The target was the probable transcription termination protein NusA from the DPANN group.

Target sequence: MTGIKLSLDDIAFINLFEKTTKASVKDCIVDEQKNKITFVVNEGHIGMAIGRGGANIKKLEHRMNKKLEVIEFSKDPLKFLTNLLRPIKVKNAYVSERSDGKKTVYASVMRDRMGMVKTKVKNARNLLEKYYKFDDIIIQ

Starting binder: MIKKVIDRDNIEEAVKELASKMNENEQEQFFRYVYRFIDEQEENDDNERFFLYKSEDGKPYLDIRDRDQ

Every structure and every verdict below came out of a computer model; nothing here was measured in an assay, so whether any of these designs binds in reality is unknown.

The first mutant carried R32K. R32 sat on the binder's second helix, where it hydrogen-bonded to the target's N15 and formed a salt bridge with the target's E18. For the R32K variant, binding to the target was predicted to deteriorate, and by a large margin. The model settled on no trustworthy placement for K32, so its new contacts can't be read. Lysine keeps the positive charge but has fewer groups to hydrogen-bond with, which may be why it was a poor stand-in here. The starting design remained the baseline.

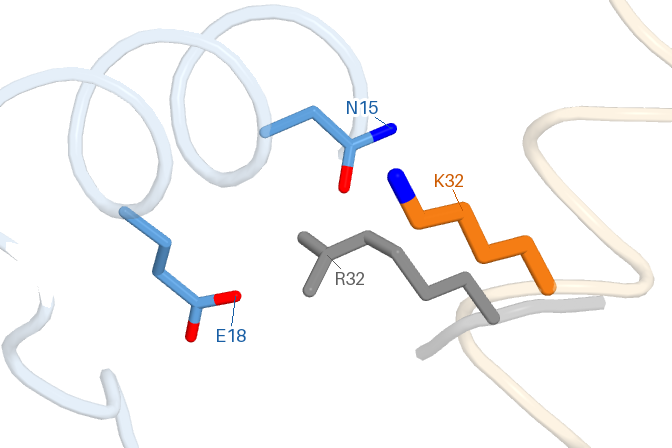
R32K, with the old side chain in gray, the new one in orange and the target's N15 and E18 in blue. The close-ups each come from a single predicted structure, whose polar contacts are dashed; the discussion ignores those that don't recur across predictions.

Next came Q29K + E48D. Q29, also on helix 2, rested against the target's A12 and N15, while E48, on the binder's first strand, formed a salt bridge with the target's K26. Q29K + E48D against the target: strongly unfavorable, by prediction. Neither new residue had a reliable modelled position. K29 brought a charge to a spot that had held a neutral side chain, and D48 kept its charge on a shorter arm; either could have hurt, and the pair can't be separated. The baseline stood.

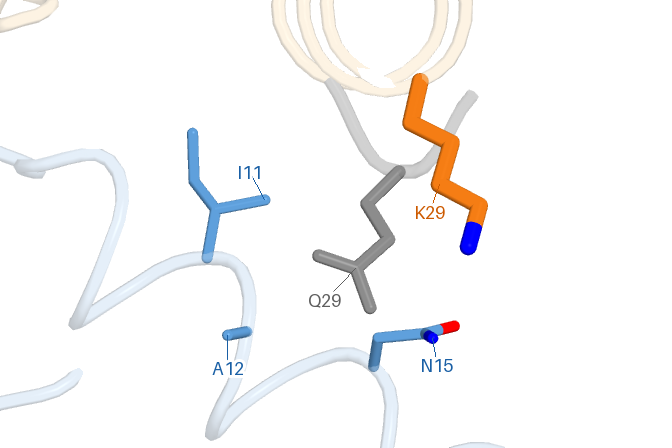
Q29K beside the target's I11, A12 and N15.

The third mutant combined Q29I + E40N + E48Q. Q29 and E48 had the contacts just described, and E40, further along helix 2, hydrogen-bonded to the target's N42. For the binder in complex with the target, this triple variant was predicted to be an affinity-reducing change, though not a drastic one. Again the model gave no dependable view of the new side chains. One plausible contributor is E48Q, which removed the negative charge facing the target's K26, but the three edits were never tested apart. The baseline was unchanged.

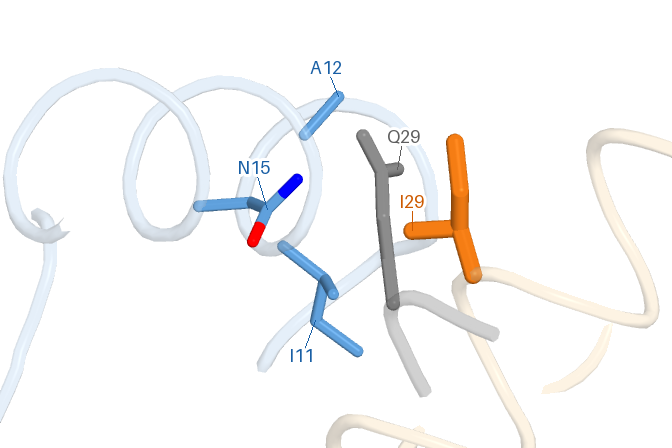
Q29I beside the target's I11, A12 and N15.

Then came Q29L + F37Q + D63E. Q29 still rested on the target's A12 and N15, F37 only grazed the target's K26 from helix 2, and D63, on the binder's second strand, lay against the target's K5. The predicted affinity conferred by Q29L + F37Q + D63E exceeded that of the baseline. L29 covered the same two target residues, E63 stayed against K5, and Q37 made only a marginal contact with the target's V25. The binder's R32 even lost its salt bridge with the target's E18. E63 kept a negative charge by a lysine, which fits the result, but the contacts don't show which edit mattered. All three were carried forward into a new baseline.

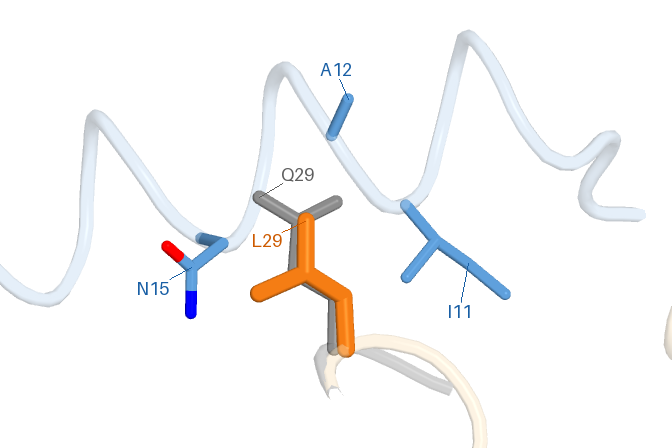
Q29L beside the target's I11, A12 and N15.

On that baseline, the next mutant carried Y33K + D66F. Y33, in the middle of helix 2, nestled against the target's L6 and I14, and its side chain hydrogen-bonded to the backbone of the target's V25 and K26. D66, near the end of strand 2, touched the target's M1 and hydrogen-bonded to its backbone. The interaction made by the Y33K + D66F variant was predicted to lose a great deal of strength against the baseline. The new contacts were too uncertain to interpret. K33 would have put a charge among greasy target residues, a likely problem, though D66F changed at the same time. Neither edit was kept.

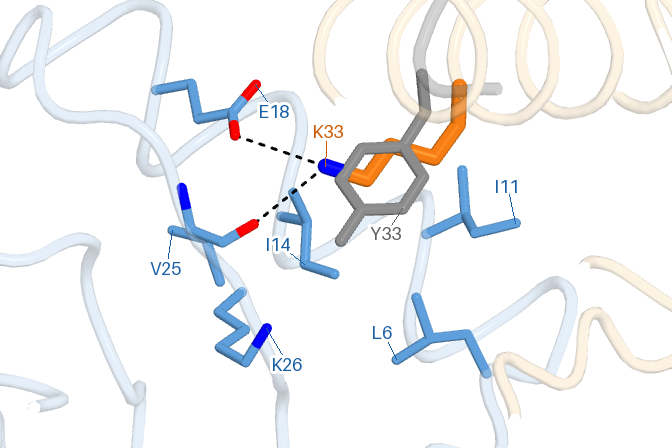
Y33K beside the target's L6, I11, I14, E18, V25 and K26.

Position 33 changed again in Y33W + L62Y + I64L. Y33 had the contacts above, while L62 and I64, both on strand 2, formed backbone-to-backbone hydrogen bonds with the target's L6 and I4, and L62 also lay against L6. For this variant, binding to the target probably deteriorated, again by a wide margin. W33 still covered L6 and I14 but lost the hydrogen bonds to the target's backbone. Y62 and L64 kept their backbone pairing, and the binder's E48 lost its salt bridge with the target's K26. The missing polar contacts at 33 may have contributed, but three edits were in play. The baseline held.

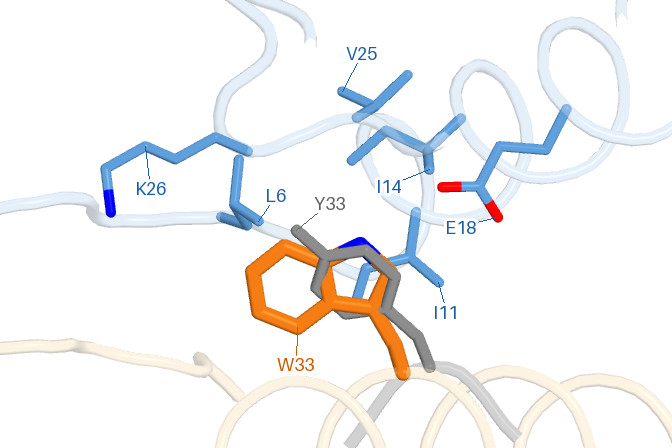
Y33W beside the target's L6, I11, I14, E18, V25 and K26.

Y61M was tried by itself. Y61, on strand 2, lay against the target's S7. Y61M against the target: favorable, by prediction. M61 reached K5 and L6 as well as S7, and the binder's E26 now rested on the target's L8. The binder's K3 also came near the target's K5, a pairing of like charges that would not be expected to help. Methionine's flexible, nonpolar side chain probably suited this mixed patch. As the only edit, Y61M earned the credit and joined the baseline.

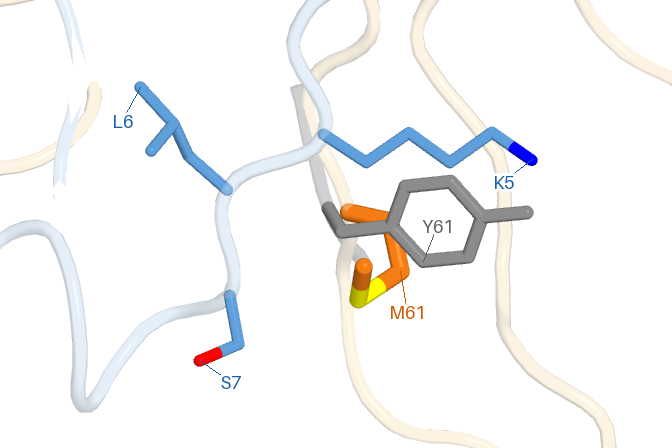
Y61M beside the target's K5, L6 and S7.

Next was V5L. V5 sat in a loop near the start of the binder and had no steady contact with the target. For the binder in complex with the target, V5L was predicted to be an affinity-neutral change. L5 made no steady contact either, so one greasy residue had replaced another away from the interface. The edit was not carried forward.

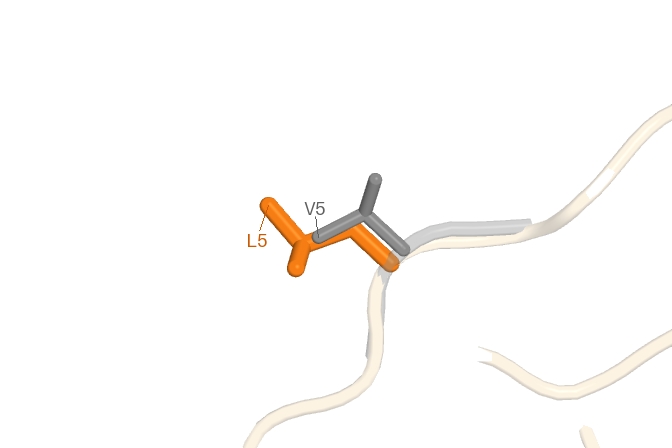
V5L, with no target residue close enough to be drawn.

The following mutant paired L29M + Y33F. L29 rested on the target's N15; Y33 lay against L6, I11 and I14 of the target and hydrogen-bonded to the backbone of V25. The predicted affinity conferred by L29M + Y33F about equaled that of the baseline. M29 spread over the target's I11, A12 and N15, while F33 kept its greasy contacts without the hydrogen bond. The broader contact at 29 may have offset that loss. Elsewhere, the binder's K59 gained a salt bridge with the target's D9 and P60 a backbone hydrogen bond with L8, while M61 let go of K5 and L62 of L6. The baseline stayed as it was.

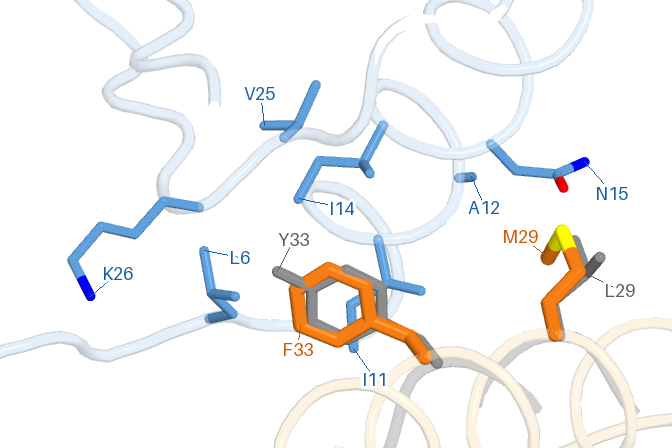
L29M + Y33F beside the target's L6, I11, A12, I14, N15, V25 and K26.

Y33W then appeared alone, replacing the same tyrosine with the same contacts. The interaction made by the Y33W variant was predicted to lose strength against the baseline. W33 still covered L6, I11 and I14, but it hydrogen-bonded to the target's E18 instead of the backbone of V25, and the binder's E26 lost its contact with L8. The larger tryptophan probably fitted this site less well than tyrosine. The baseline kept Y33.

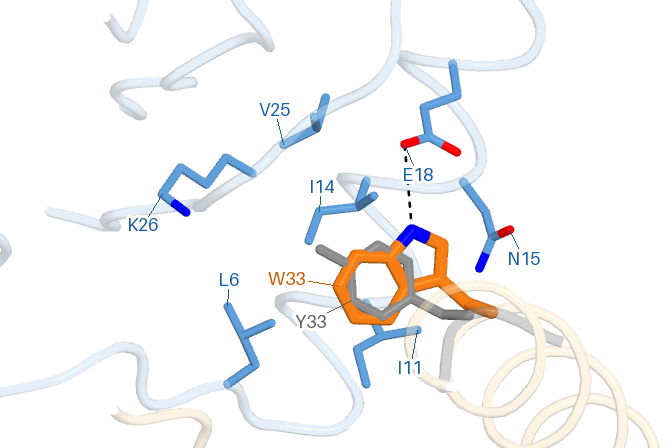
Y33W beside the target's L6, I11, I14, N15, E18, V25 and K26.

Y33F returned in Y33F + P60A. Y33 was as before, and P60, at the start of the strand 2 contacts, rested on the target's L8. For the Y33F + P60A variant, binding to the target probably deteriorated. F33 kept its three greasy neighbors but not the hydrogen bond to V25. A60 made a backbone hydrogen bond with L8, while the binder's L62 lost its contact with L6. The missing hydrogen bond may have cost something, yet Y33F had passed without harm alongside L29M, so the blame stays open. Neither edit was kept.

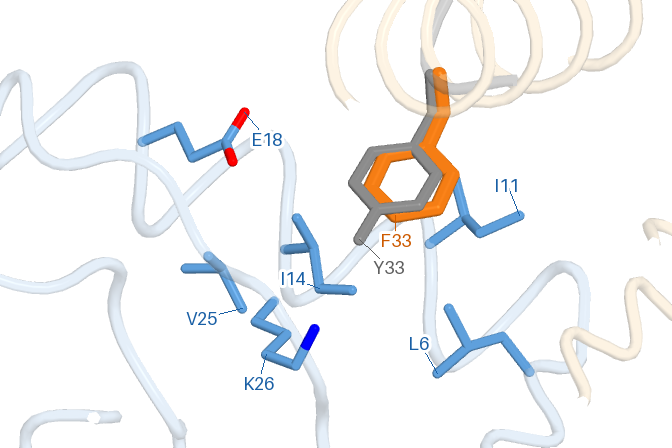
Y33F beside the target's L6, I11, I14, E18, V25 and K26.

Three helix 2 edits came next: E26F + L29Q + N44Q. E26 rested on the target's L8, L29 on N15, and N44 merely brushed K75. E26F + L29Q + N44Q against the target: unfavorable, by prediction. F26 still covered L8, and Q44 gained a hydrogen bond to K75, but Q29 made only faint contact with I11, A12 and N15. Swapping a greasy residue for a polar one at 29 is a reasonable suspect, though not an isolated one. The baseline was unchanged.

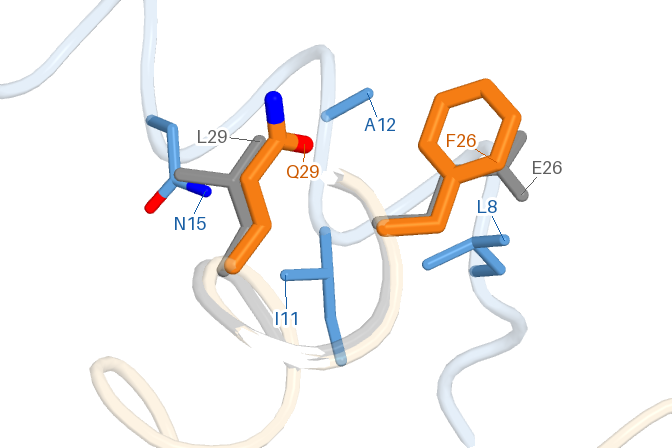
E26F + L29Q beside the target's L8, I11, A12 and N15.

Then came I6V + D66F. I6, in the binder's first loop, had no steady target contact, and D66 now only skimmed the target's M1. For the binder in complex with the target, I6V + D66F was predicted to be an affinity-enhancing change. V6 still touched nothing, while F66 settled against the target's T2, G3, I4 and Y131. A broad aromatic surface in place of a charge is the likeliest reason, although I6V was not tested separately. The binder's P60 gained a backbone hydrogen bond with L8 and R65 a contact with M1; M61 lost K5, and L62 lost L6. Both edits entered the baseline.

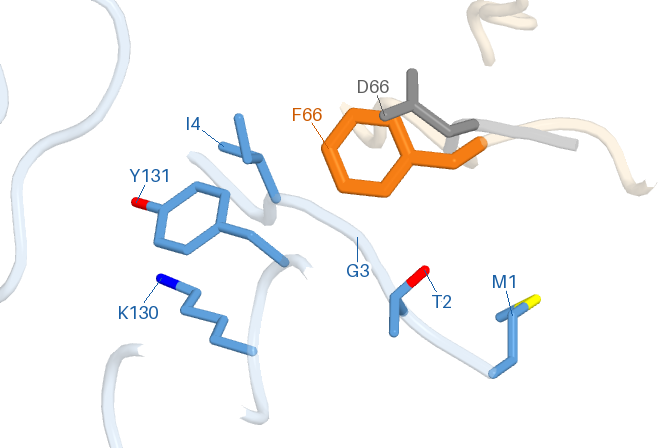
D66F beside the target's M1, T2, G3, I4, K130 and Y131.

F30M + D39E + E40L followed. F30, on helix 2, lay against the target's L8 and I11, D39 had no steady contact, and E40 hydrogen-bonded to N42. The predicted affinity conferred by this variant about equaled that of the baseline. M30 covered the same two target residues, E39 remained uninvolved, and L40 barely met N42. Methionine probably served as well as phenylalanine because both are large and nonpolar. Nothing was carried forward.

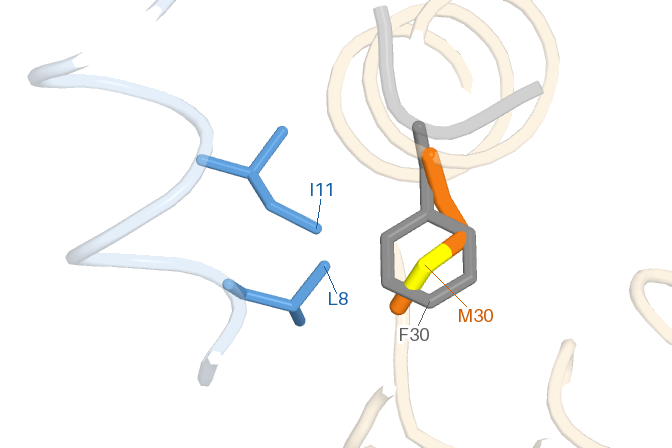
F30M beside the target's L8 and I11.

F30M was also part of F30M + F31Y + R36Q. F30 had the same contacts, F31 had no steady ones, and R36 formed a salt bridge with the target's E18. The interaction made by this variant was predicted to keep the strength of the baseline. M30 again matched the old contacts, Y31 stayed clear of the target, and Q36 replaced the salt bridge with a hydrogen bond to E18. That remaining polar contact may have been enough. The baseline stood.

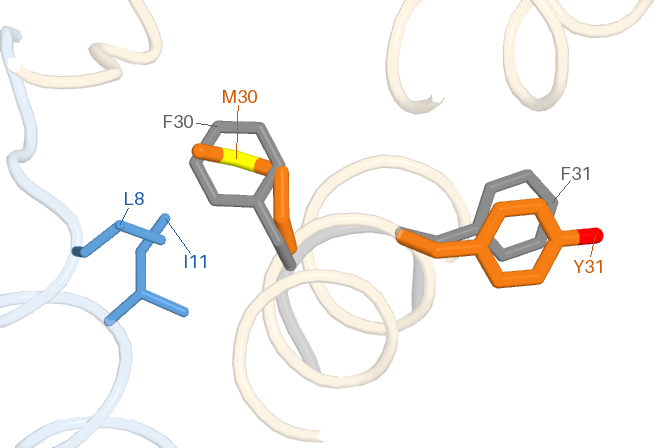
F30M + F31Y beside the target's L8 and I11.

The next mutant was E26Q + R36K. E26 rested on the target's L8, and R36 had its salt bridge with E18. For the E26Q + R36K variant, binding to the target probably persisted unchanged. Q26 still covered L8 and K36 still paired with E18, so the preserved contacts fit the flat outcome. These edits were left out.

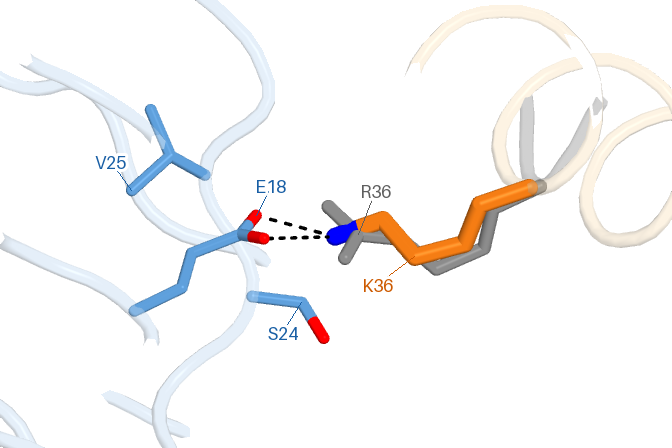
R36K beside the target's E18, S24 and V25.

K21G + M22F + Y33M came after that. In the loop before helix 2, K21 only just met the target's L8 and M22 rested on it; Y33 still combined its greasy contacts with the hydrogen bond to V25's backbone. K21G + M22F + Y33M against the target: strongly unfavorable, by prediction. G21 touched nothing, F22 kept L8, and M33 kept L6, I11 and I14 but not the hydrogen bond. The binder's E40 and R65 also lost their contacts with N42 and M1. Losing tyrosine's polar group may have hurt, but the loop edits could have too. The baseline held.

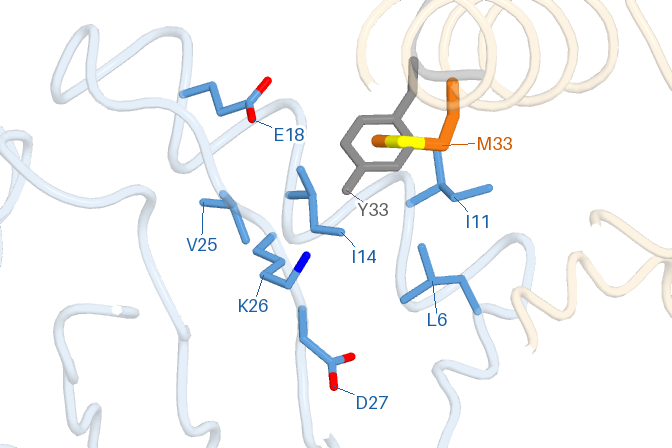
Y33M beside the target's L6, I11, I14, E18, V25, K26 and D27.

Finally, P60A was tested alone. P60's backbone hydrogen-bonded with that of the target's L8. For the binder in complex with the target, P60A was predicted to be a strongly affinity-reducing change. The model gave no reliable placement for A60, so the contacts don't explain the size of the drop. The smaller side chain may simply have covered less of the target. P60 stayed.

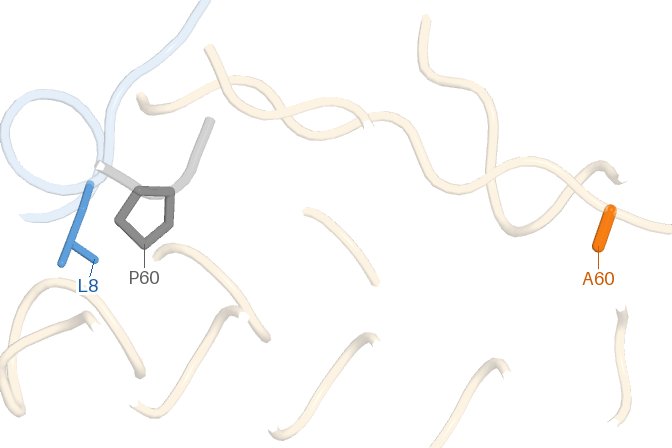
P60A, laid onto the earlier design's pose, beside the target's L8.

The overall best was therefore the I6V + D66F mutant, which also carried Q29L, F37Q, D63E and Y61M. Its binding was predicted to be far better than the starting design's.

Final binder: MIKKVVDRDNIEEAVKELASKMNENEQELFFRYVYRQIDEQEENDDNERFFLYKSEDGKPMLEIRFRDQ

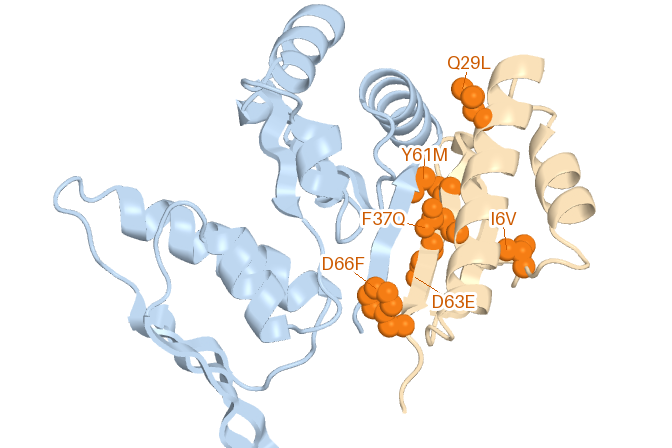
The whole final complex, with the target in pale blue, the binder in pale orange and the side chains that differ from the start as orange spheres.

The predictions favor a binder that offers this target a partly greasy helix and a pairing strand. On helix 2, position 30 wants a large nonpolar side chain: phenylalanine and methionine looked interchangeable, at least in combination. Position 29 seems to accept leucine or methionine, while lysine, isoleucine and glutamine all appeared in weaker combinations. Position 33 favors tyrosine, which pairs an aromatic face for L6, I11 and I14 with a hydrogen bond to V25's backbone. Tryptophan was worse even alone, phenylalanine gave mixed results, and lysine and methionine appeared only in mutants that fell sharply.

On strand 2, the backbones of 60, 62 and 64 pair with the target's L8, L6 and I4. Proline is worth keeping at 60, methionine at 61 was a clear predicted gain over tyrosine, and an aromatic residue at 66 looks promising against T2, G3, I4 and Y131.

Charge should complement the target: acidic residues at 46, 48 and 63 face K75, K26 and K5. Both replacements at 48 came in losing combinations, so glutamate is the cautious choice. R32 is also best left alone, although its salt bridge with E18 vanished in a better design, so that contact can't be the whole story. Position 36 is more forgiving, since lysine and glutamine both kept a polar link to E18, and position 40 tolerated leucine in combination. The main things to avoid are a charge in the greasy pocket around 33, the loss of P60, and effort spent on positions such as 5 that never meet the target.